Engineer: The target is a Cro/Cl family transcriptional regulator from Enterobacterales.

Target sequence: MQETIQQKIISLCGSQSELARRLGKNSQTVSVWFRTQVASTEVINASRALEWQVTPHELRPDLYPNPTDGLPSQQA

Starting antibody Fv, with heavy (HC) and light (LC) chains each numbered sequentially: VH: QVQLVQSGAEVKKPGASVKVSCKASGYTFTDDYINWVRQAPGQGLEWMGEIYPYDGYTYYDEKFQGRVTMTRDTSISTAYMELSRLRSDDTAVYYCARRTYKPSSGFVYWGQGTTVTVSS VL: DIQMTQSPSFLSASVGDRVTITCRASQSISNYLAWYQQKPEKAPKRLIYKASNLDSGVPSRFSGSGSGTEFTLTISSLQPEDFATYYCQQSKLGPYTFGQGTKLEIK

Here is the predicted structure of the unmutated complex.
Amino acid sequence: MQETIQQKIISLCGSQSELARRLGKNSQTVSVWFRTQVASTEVINASRALEWQVTPHELRPDLYPNPTDGLPSQQA
Amino acid sequence: QVQLVQSGAEVKKPGASVKVSCKASGYTFTDDYINWVRQAPGQGLEWMGEIYPYDGYTYYDEKFQGRVTMTRDTSISTAYMELSRLRSDDTAVYYCARRTYKPSSGFVYWGQGTTVTVSS
Amino acid sequence: DIQMTQSPSFLSASVGDRVTITCRASQSISNYLAWYQQKPEKAPKRLIYKASNLDSGVPSRFSGSGSGTEFTLTISSLQPEDFATYYCQQSKLGPYTFGQGTKLEIK
């Protein structure tokens, strides 16, 4: 995960443990994501738990190549 | 015109549950979050939680975790808040409010409020 | 939870006075702060969003400033219709907590 995106997530929700709590995941799972990447099945869930302030594109640009990919339909 | 119209006043006994409805109109119901805020008599505003009607995702304040359930019925553009195991200090006006899915702006549109009285 | 602390809790002032209400966040919320006015028996009305942006139809005597952890709402010349309770709210990320409120009474 890019350092700028890691910093953005921590600025928004305070800690990796808080993100894990919002997702119903173990904090170890989120810790792995920070060292590597968000699991492909969890990208939308993670973005939603951050209330779309970190987009699917920002989390996984390899899976969501356009800036608006994976956002709710009212987003252009 | 965006409107949020809530169900009528409720009187409940301790230990009961209450379910307040919030019918939305004037926008696409699934686009934006519905937040629930309560206000006890003479007290401040207390955020309870939110629901995203698109997929039913909910997030609750810790103090209500385990007692609150937020749901929606997209076919009638209506959100619901249910609070269980009621106590006298749950006596309050309960508001629904629309939040854009990007939260940076707070809440512009509010329901009229629903008074819930919990008394012996 | 981000704690929002308003001061003062109660304020009495005369028509024409300049009043200032402050709001402090327990951690940085950048400029993601909203101000609300609430009159008795009514739902809150948003006055200001993103710390300093005035909502449409809100009188220009209202202004907001601040970023990070400290914010102010200012009424430059208090009017009789400004008798209300005022709330700040962090709008950065849920829980969207409110300050405890400032009840403004006009002498």
């Amino acid at each position: 995960m890019q350092e700028t995106i890691q910093q953005k997530i921590i600025s928004l929700c305070g800690s990796q443990s808080e993100l894990a709590r919002r997702l119903g995941k173990n904090s170890q799972t989120v810790s792995v994501w920070f060292r590597t990447q968000v699991a492909s099945t969890e990208v939308i869930n993670a973005s939603r738990a951050l209330e779309w302030q970190v987009t699917p594109h920002e989390l996984r640009p390899d899976l969501y190549p356009n800036p608006t990919d994976g956002l709710p339909s009212q987003q252009a | 015109q965006v409107q949020l119209v809530q169900s009528g006043a409720e009187v409940k006994k301790p230990g009961a549950s209450v379910k307040v409805s919030c019918k939305a109109s004037g926008y696409t119901f699934t686009d934006d979050y519905i937040n629930w805020v309560r206000q006890a008599p003479g007290q401040g505003l207390e955020w309870m939680g939110e629901i995203y009607p698109y997929d039913g995702y909910t997030y609750y304040d810790e103090k209500f975790q385990g007692r609150v359930t937020m749901t929606r019925d997209t076919s009638i553009s209506t959100a619901y808040m249910e609070l269980s195991r009621l106590r006298s200090d749950d006596t309050a006006v309960y508001y629904c409010a629309r939040r854009t899915y990007k939260p940076s702006s707070g809440f512009v549109y509010w329901g009229q409020g629903t008074t819930v009285t919990v008394s012996s | 939870d981000i704690q929002m602390t308003q001061s003062p809790s109660f304020l009495s002032a005369s028509v024409g006075d300049r009043v200032t209400i402050t709001c402090r966040a327990s951690q940085s919320i950048s400029n993601y702060l909203a101000w609300y006015q609430q009159k008795p028996e009514k739902a809150p009305k948003r006055l200001i969003y993103k710390a300093s942006n005035l909502d449409s139809g809100v009188p220009s005597r209202f202004s907001g400033s601040g970023s990070g952890t400290e914010f102010t709402l200012t009424i430059s010349s208090l009017q009789p219709e400004d008798f209300a309770t005022y709330y700040c709210q962090q709008s950065k990320l849920g829980p969207y907590t409110f300050g405890q409120g400032t009840k403004l009474e006009i002498k």

Analyst: Every structure and change in binding here is a computed prediction, unconfirmed by measurement.

Engineer: How does HC Y101N + LC L93R affect recognition of the target?

Analyst: Each sits in its chain's third CDR loop, but the starting design has no reliable placement on the target, so their contacts are unknown. Predicted recognition suffers. The variant cannot be placed either, leaving no structural explanation.

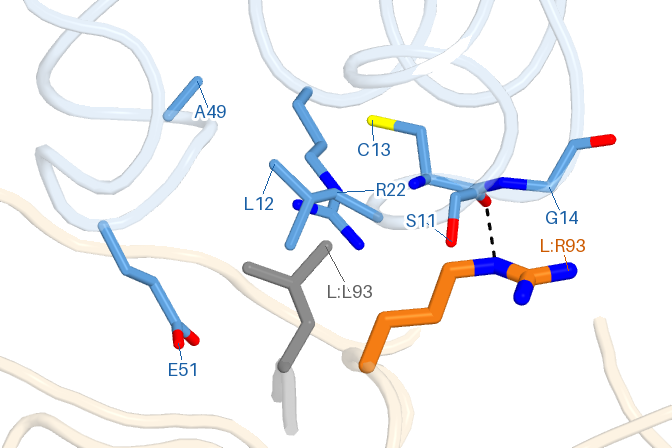
LC L93R near target Leu12, Cys13, Arg22 and Glu51, with the old side chain gray, the new one orange and target residues blue. In every panel, a dashed line is a polar contact in that particular model; the text goes by what most predictions agree on, which may be fewer bonds.

Engineer: Predict the consequence of HC Y33R + HC P103H for target engagement.

Analyst: These CDR-H1 and CDR-H3 residues also have no assignable contacts. Weaker engagement is expected, again without a dependable complex to explain it. The starting design remains the current lead.

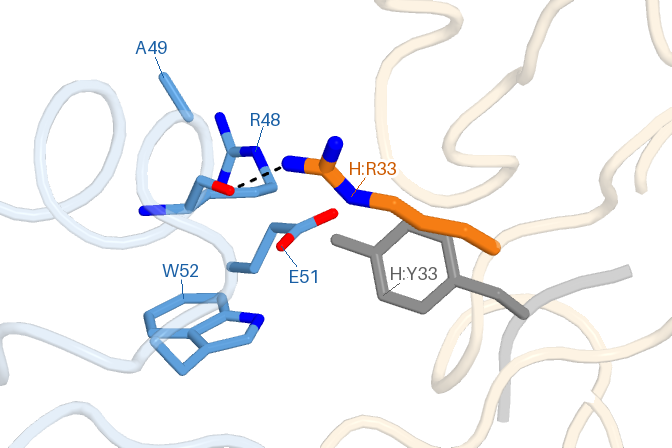
HC Y33R beside target Arg48, Ala49, Glu51 and Trp52.

Engineer: Is the LC L93F + LC G94P variant a weaker or stronger partner?

Analyst: These are CDR-L3 neighbours with no known partners. The variant is predicted to be far stronger and becomes the current lead, with a well-defined complex. LC Phe93 nestles against target Leu12, Cys13, Arg22, Leu50 and Glu51. LC Pro94 touches target Glu51 and makes a backbone hydrogen bond to target Arg22. The ring plausibly fills a partly hydrophobic patch while proline stiffens the loop, though their contributions cannot be separated.

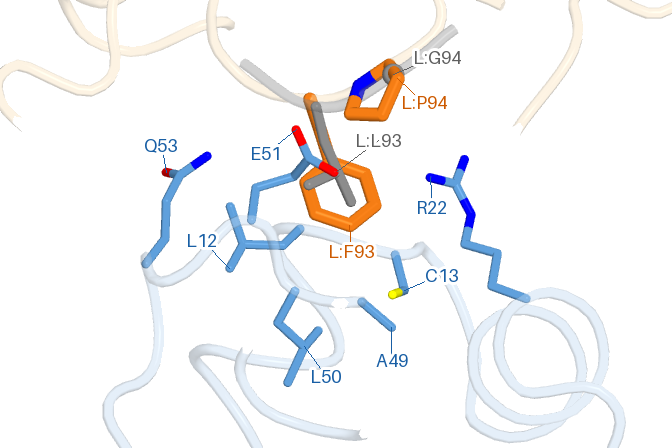
LC L93F + LC G94P with target Leu12, Cys13, Arg22, Leu50 and Glu51.

Engineer: Help me understand what HC Y59N + LC F93Q does to recognition.

Analyst: HC Tyr59, in CDR-H2, hydrogen-bonds to target Arg21 and Arg22, while LC Phe93 covers the patch around target Leu12. Modelled recognition suffers badly, and no clear binding arrangement survives. Smaller polar amides probably cannot replace the rings' packing, but either swap could be responsible.

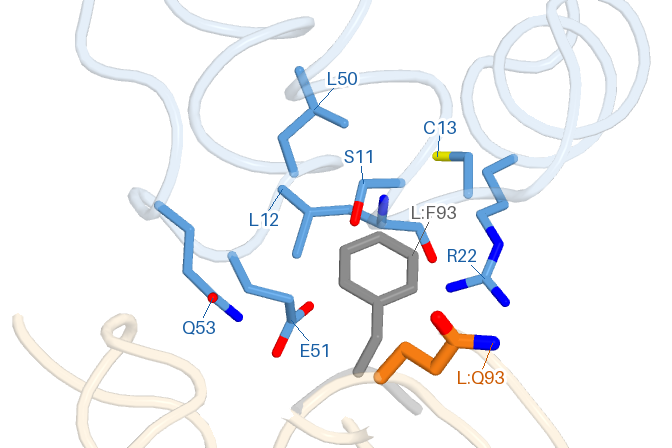
LC F93Q overlaid on the earlier pose, near target Leu12, Cys13 and Leu50.

Engineer: What should HC Y57W + LC F93L do to engagement?

Analyst: HC Tyr57, in CDR-H2, rests against target Arg48 and Ala49, and LC Phe93 against the Leu12 patch. Much weaker engagement is predicted, with placement uncertain. Leucine is hydrophobic too, so the patch may need a broad ring, although the bulkier HC Trp57 could also be at fault.

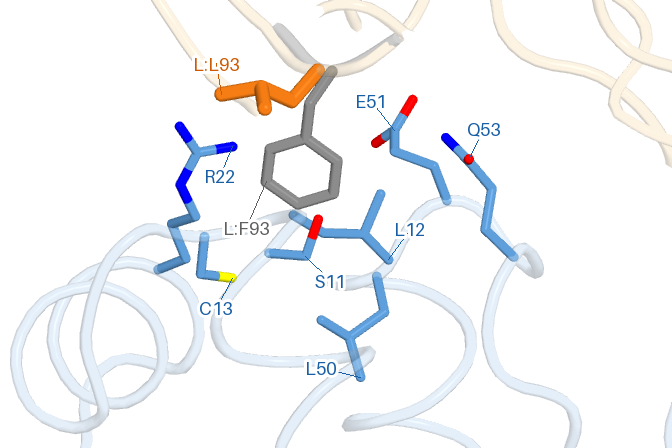
LC F93L overlaid on the earlier pose, near target Leu12, Arg22 and Leu50.

Engineer: Does HC Y33F + LC F93S make a weaker or stronger partner?

Analyst: HC Tyr33 hydrogen-bonds to the backbone of target Arg48 and touches target Glu51 and Trp52; LC Phe93 occupies its patch. Far weaker, the prediction says, with no settled complex. Serine likely leaves the patch uncovered, and the cost of losing the HC Tyr33 hydroxyl cannot be judged separately.

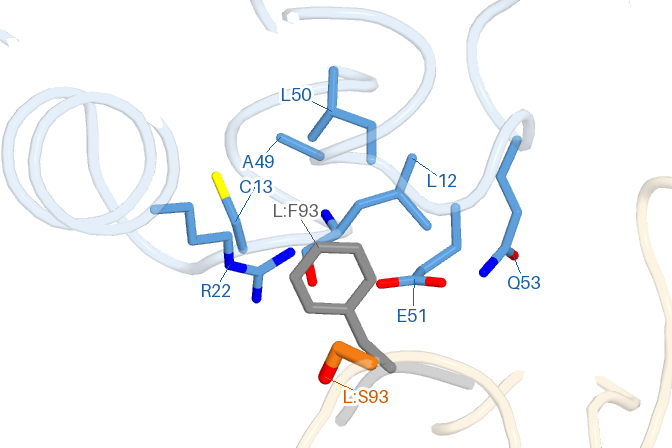
LC F93S among target Leu12, Cys13, Arg22 and Leu50.

Engineer: How well is the target recognised with HC D55W + LC P95D?

Analyst: HC Asp55, in CDR-H2, forms a salt bridge with target Arg48, while LC Pro95, in CDR-L3, only grazes target Arg22. Predicted recognition falls sharply, and the new contacts are unresolved. Removing the charge pair or loosening the LC loop could each explain it.

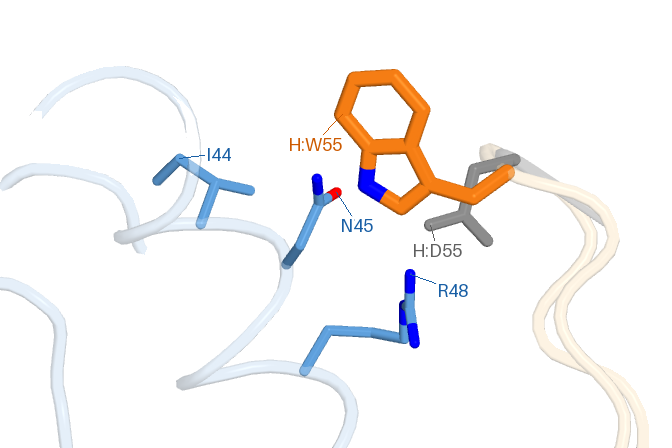
HC D55W overlaid on the earlier pose, near target Ile44, Asn45 and Arg48.

Engineer: Predict engagement for HC D31S + LC Y96W.

Analyst: HC Asp31, in CDR-H1, lies against target Pro72 and Ser73. LC Tyr96, in CDR-L3, hydrogen-bonds to target Glu51. Engagement is expected to weaken. HC Ser31 just brushes target Pro72, and LC Trp96 touches target Glu51 without the hydrogen bond. HC Tyr33 also loses its contacts with target Arg48, Glu51 and Trp52, so the larger ring may be disturbing its surroundings.

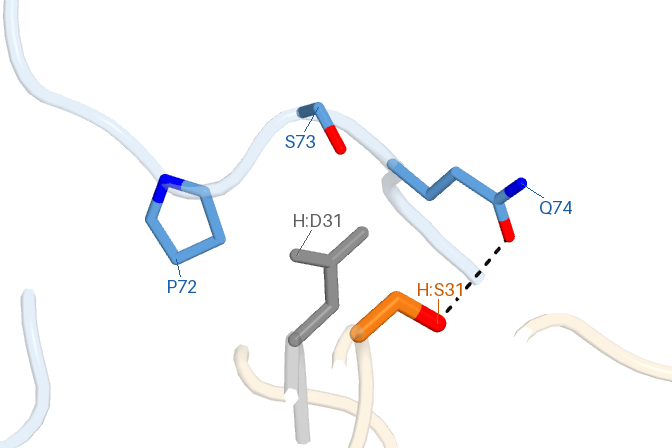
HC D31S beside target Pro72, Ser73 and Gln74.

Engineer: Is HC Y33Q + LC K92Q weaker or stronger?

Analyst: HC Tyr33 contacts target Arg48, Glu51 and Trp52. LC Lys92, in CDR-L3, leans on target Leu12 and makes a backbone hydrogen bond to target Gln53. The variant is computed to be far weaker and cannot be positioned reliably. Glutamine could keep a backbone bond, so lost side-chain packing or charge seems likelier to matter.

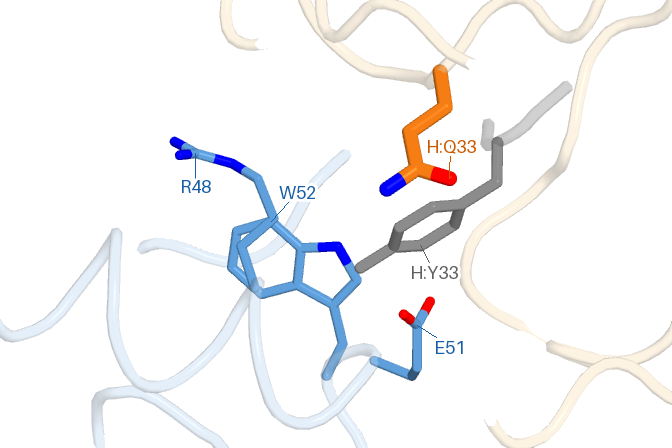
HC Y33Q with target Arg48, Glu51 and Trp52.

Engineer: What happens to recognition with HC Y101V + LC Y96K?

Analyst: HC Tyr101 sits against target Trp52 and Pro72, and LC Tyr96 bonds to target Glu51. Recognition suffers greatly in the prediction, leaving no trustworthy complex. Lysine complements glutamate in charge but may lack the shape this site needs; the smaller valine could also contribute.

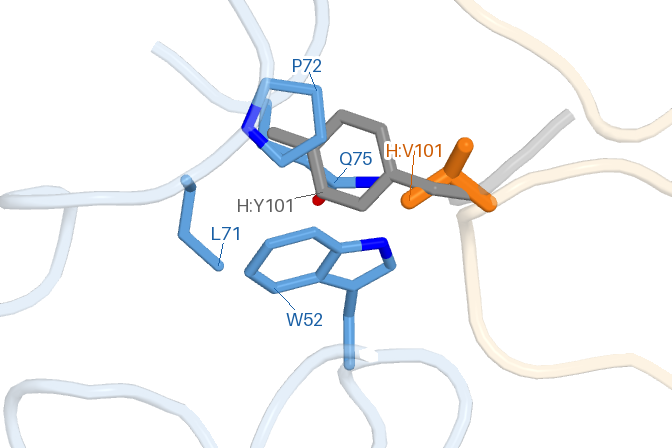
HC Y101V near target Trp52, Leu71, Pro72 and Gln75.

Engineer: What engagement do you expect from HC D31V + LC F93Y?

Analyst: HC Asp31 touches target Pro72 and Ser73, and LC Phe93 the Leu12 patch. Much weaker engagement is predicted, with no definite placement. Tyrosine adds only a hydroxyl, which may fit poorly in a snug, greasy site, though the HC swap prevents a firm verdict.

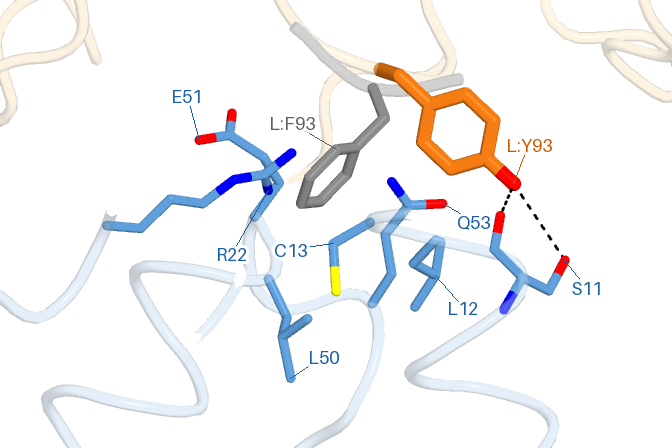
LC F93Y among target Leu12, Cys13, Arg22 and Leu50.

Engineer: Would HC D55E + HC Y59S be a weaker or stronger partner?

Analyst: HC Asp55 pairs with target Arg48, and HC Tyr59 bonds to target Arg21 and Arg22. Far weaker, as modelled, and its contacts cannot be assigned. Glutamate keeps the charge but lengthens the side chain, while serine is probably too short to reach the arginines.

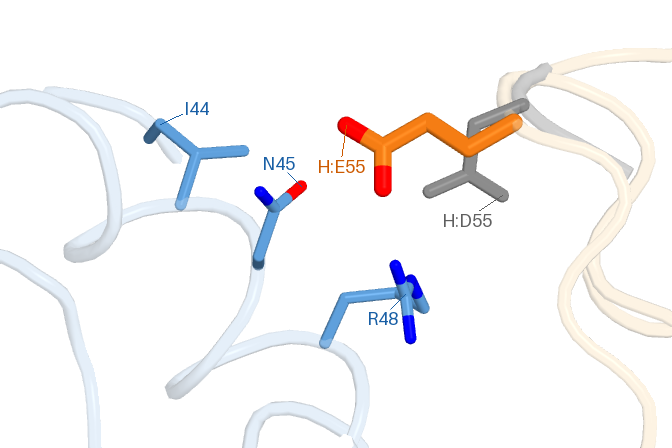
HC D55E overlaid on the earlier pose, near target Ile44, Asn45 and Arg48.

Engineer: Can you explain the effect of HC Y59S + LC Y32F on recognition?

Analyst: HC Tyr59 holds those same two arginines, whereas LC Tyr32, in CDR-L1, has no consistent contact. Predicted recognition drops steeply, and the binding arrangement becomes unclear. Since the LC swap is mild, suspicion falls on losing HC Tyr59.

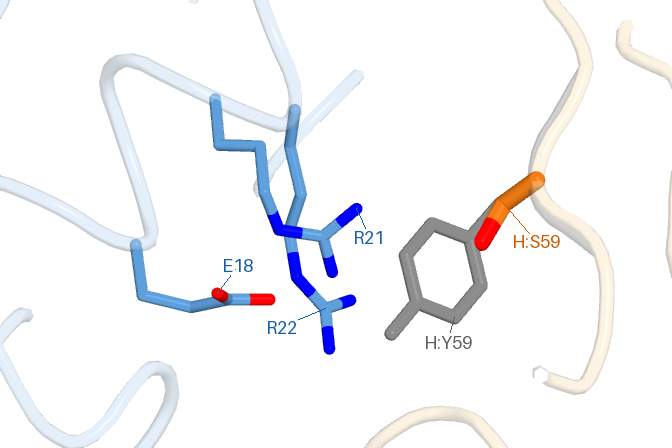
HC Y59S overlaid on the earlier pose, near target Glu18, Arg21 and Arg22.

Engineer: Predict what HC Y52F + LC Y32K means for engagement.

Analyst: HC Tyr52, in CDR-H2, rests on target Arg48 and Trp52; LC Tyr32 has no lasting partner. Stronger engagement is expected, making this the current lead. LC Lys32 hydrogen-bonds to target Gln53, and HC Phe52 meets target Trp52 and Pro72. HC Tyr54 gains contact with target Pro72, and HC Pro103 with target Gln53. Meanwhile HC Asp31 leaves target Pro72, and HC Tyr33 lets go of target Arg48 and Trp52. Lysine's flexible reach may help, but neither swap is isolated.

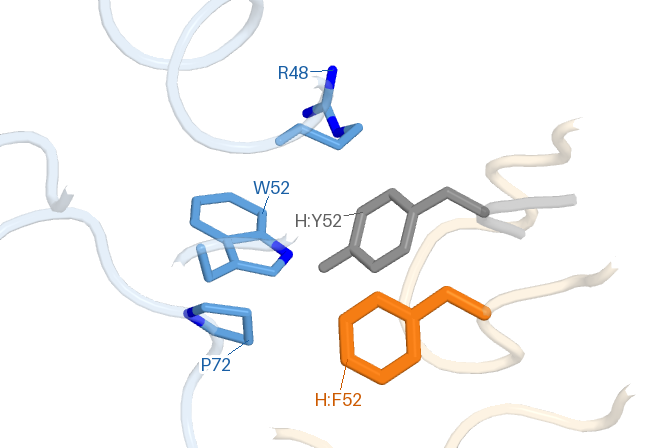
HC Y52F with target Arg48, Trp52 and Pro72.

Engineer: Is the HC F52Y + HC P103H variant weaker or stronger?

Analyst: HC Phe52 touches target Trp52 and Pro72, and HC Pro103 touches target Gln53. It is predicted to be far weaker, with no convincing complex. Tyrosine at HC 52 was compatible with the previous lead's interface, so I suspect histidine disrupts a CDR-H3 shape that proline supports.

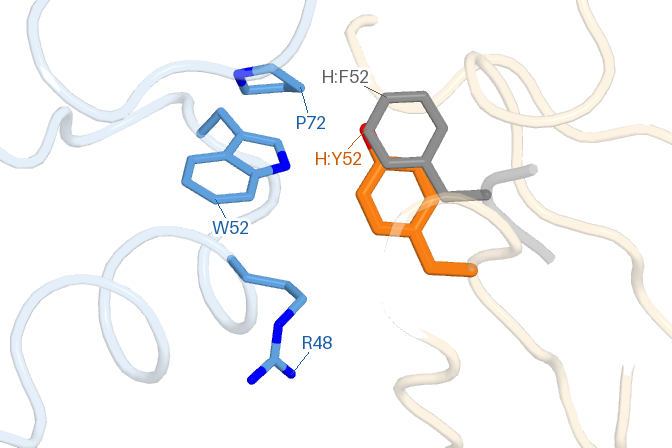
HC F52Y with target Arg48, Trp52 and Pro72.

Engineer: How does recognition respond to HC D32Y + HC F52Y?

Analyst: HC Asp32, in CDR-H1, makes no stable contact, and HC Phe52 lies against target Trp52 and Pro72. Predicted recognition improves, and this becomes the current lead. HC Tyr32 only skims target Gln75 and Ala76. HC Tyr52 retains contact with target Pro72, HC Tyr54 loses it, and HC Tyr101 now reaches target Gln74. These modest shifts do not clearly explain the gain, though HC Tyr32 may help seat the target's tail.

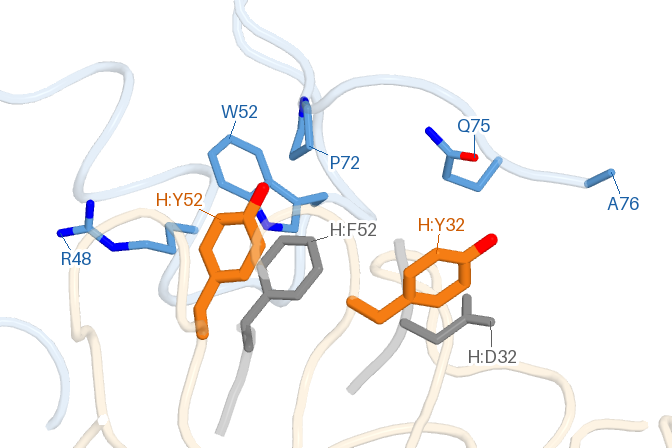
HC D32Y + HC F52Y near target Trp52, Pro72, Gln75 and Ala76.

Engineer: What is the consequence of HC E50P + LC F93G for engagement?

Analyst: HC Glu50, in CDR-H2, sits near the similarly charged target Glu51, and LC Phe93 covers the Leu12 patch. Computed engagement is much weaker, without a reliable placement. Any relief of repulsion is probably outweighed by deleting the ring, or by proline distorting the HC backbone.

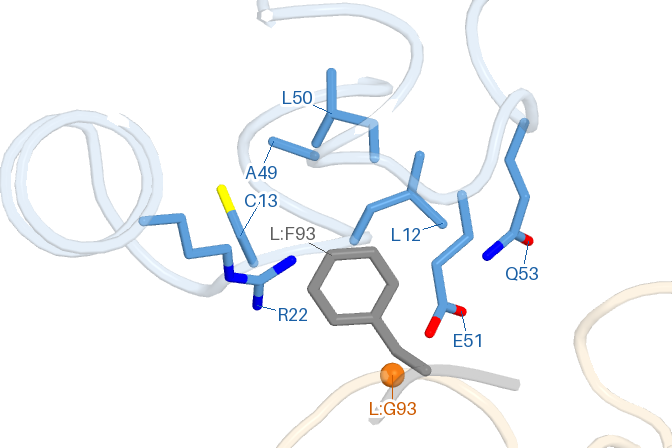
LC F93G among target Leu12, Cys13, Leu50 and Glu51.

Engineer: Is HC D31Q + HC Y101V a weaker or stronger partner?

Analyst: HC Asp31 now lightly brushes target Ser73 and Gln75, while HC Tyr101 contacts target Trp52, Pro72 and Gln74. Apparently neither, by the prediction, so the current lead stays. HC Gln31 meets target Gln74, and HC Val101 keeps tyrosine's partners and adds a backbone hydrogen bond to that glutamine. Valine seems adequate here, which points toward LC Y96K in the earlier pairing, although the background differs.

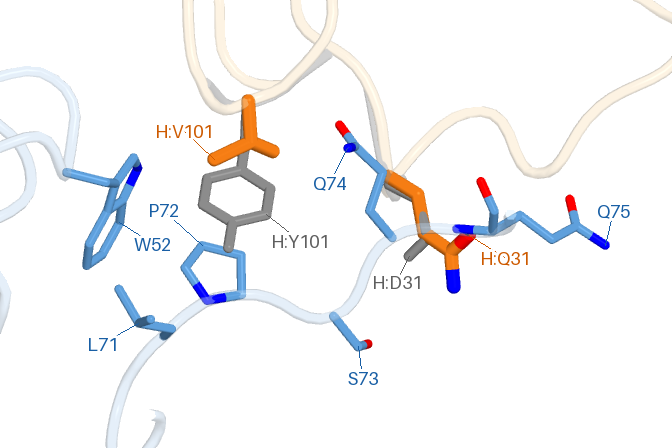
HC D31Q + HC Y101V near target Trp52, Pro72, Ser73 and Gln74.

Engineer: Which variant ranks highest overall?

Analyst: The one carrying HC D32Y + LC Y32K + LC L93F + LC G94P, with HC 52 back at its original tyrosine. It is predicted to bind far better than the start, with a confidently modelled interface.

Its sequence: VH: QVQLVQSGAEVKKPGASVKVSCKASGYTFTDYYINWVRQAPGQGLEWMGEIYPYDGYTYYDEKFQGRVTMTRDTSISTAYMELSRLRSDDTAVYYCARRTYKPSSGFVYWGQGTTVTVSS VL: DIQMTQSPSFLSASVGDRVTITCRASQSISNKLAWYQQKPEKAPKRLIYKASNLDSGVPSRFSGSGSGTEFTLTISSLQPEDFATYYCQQSKFPPYTFGQGTKLEIK

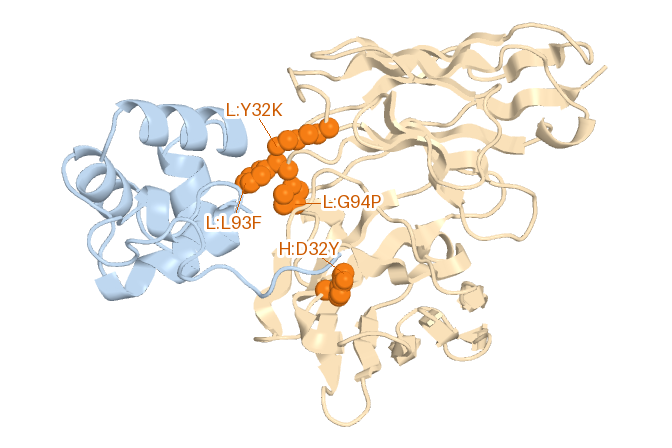
The whole final complex, with the target pale blue, the binder pale orange and side chains that differ from the start as orange spheres.

Engineer: What does this target want from a binder?

Analyst: The predictions favour phenylalanine at LC 93 against target Leu12, Cys13 and Leu50, followed by proline at LC 94. The target's arginines suit a long, hydrogen-bonding aromatic at HC 59, for Arg21 and Arg22, and an acid at HC 55 with HC Tyr57 alongside, for Arg48. Target Glu51 takes a salt bridge from HC Arg99 and a hydrogen bond from LC Tyr96. Target Gln53 is held by LC Lys32, LC Lys92 and HC Pro103. Target Trp52 hydrogen-bonds with HC Tyr33, while HC Tyr52 and Tyr101 cover target Pro72, and HC Tyr32 borders the tail.

HC 31 and 101 appear to allow some variation. The predictions argue against replacing LC Phe93, even with leucine or tyrosine, shortening HC Tyr59, or disturbing HC Tyr33, HC Asp55, HC Pro103 and LC Tyr96. Because the swaps come in pairs, those warnings are firmest where different variants agree, as at LC 93 and HC 59.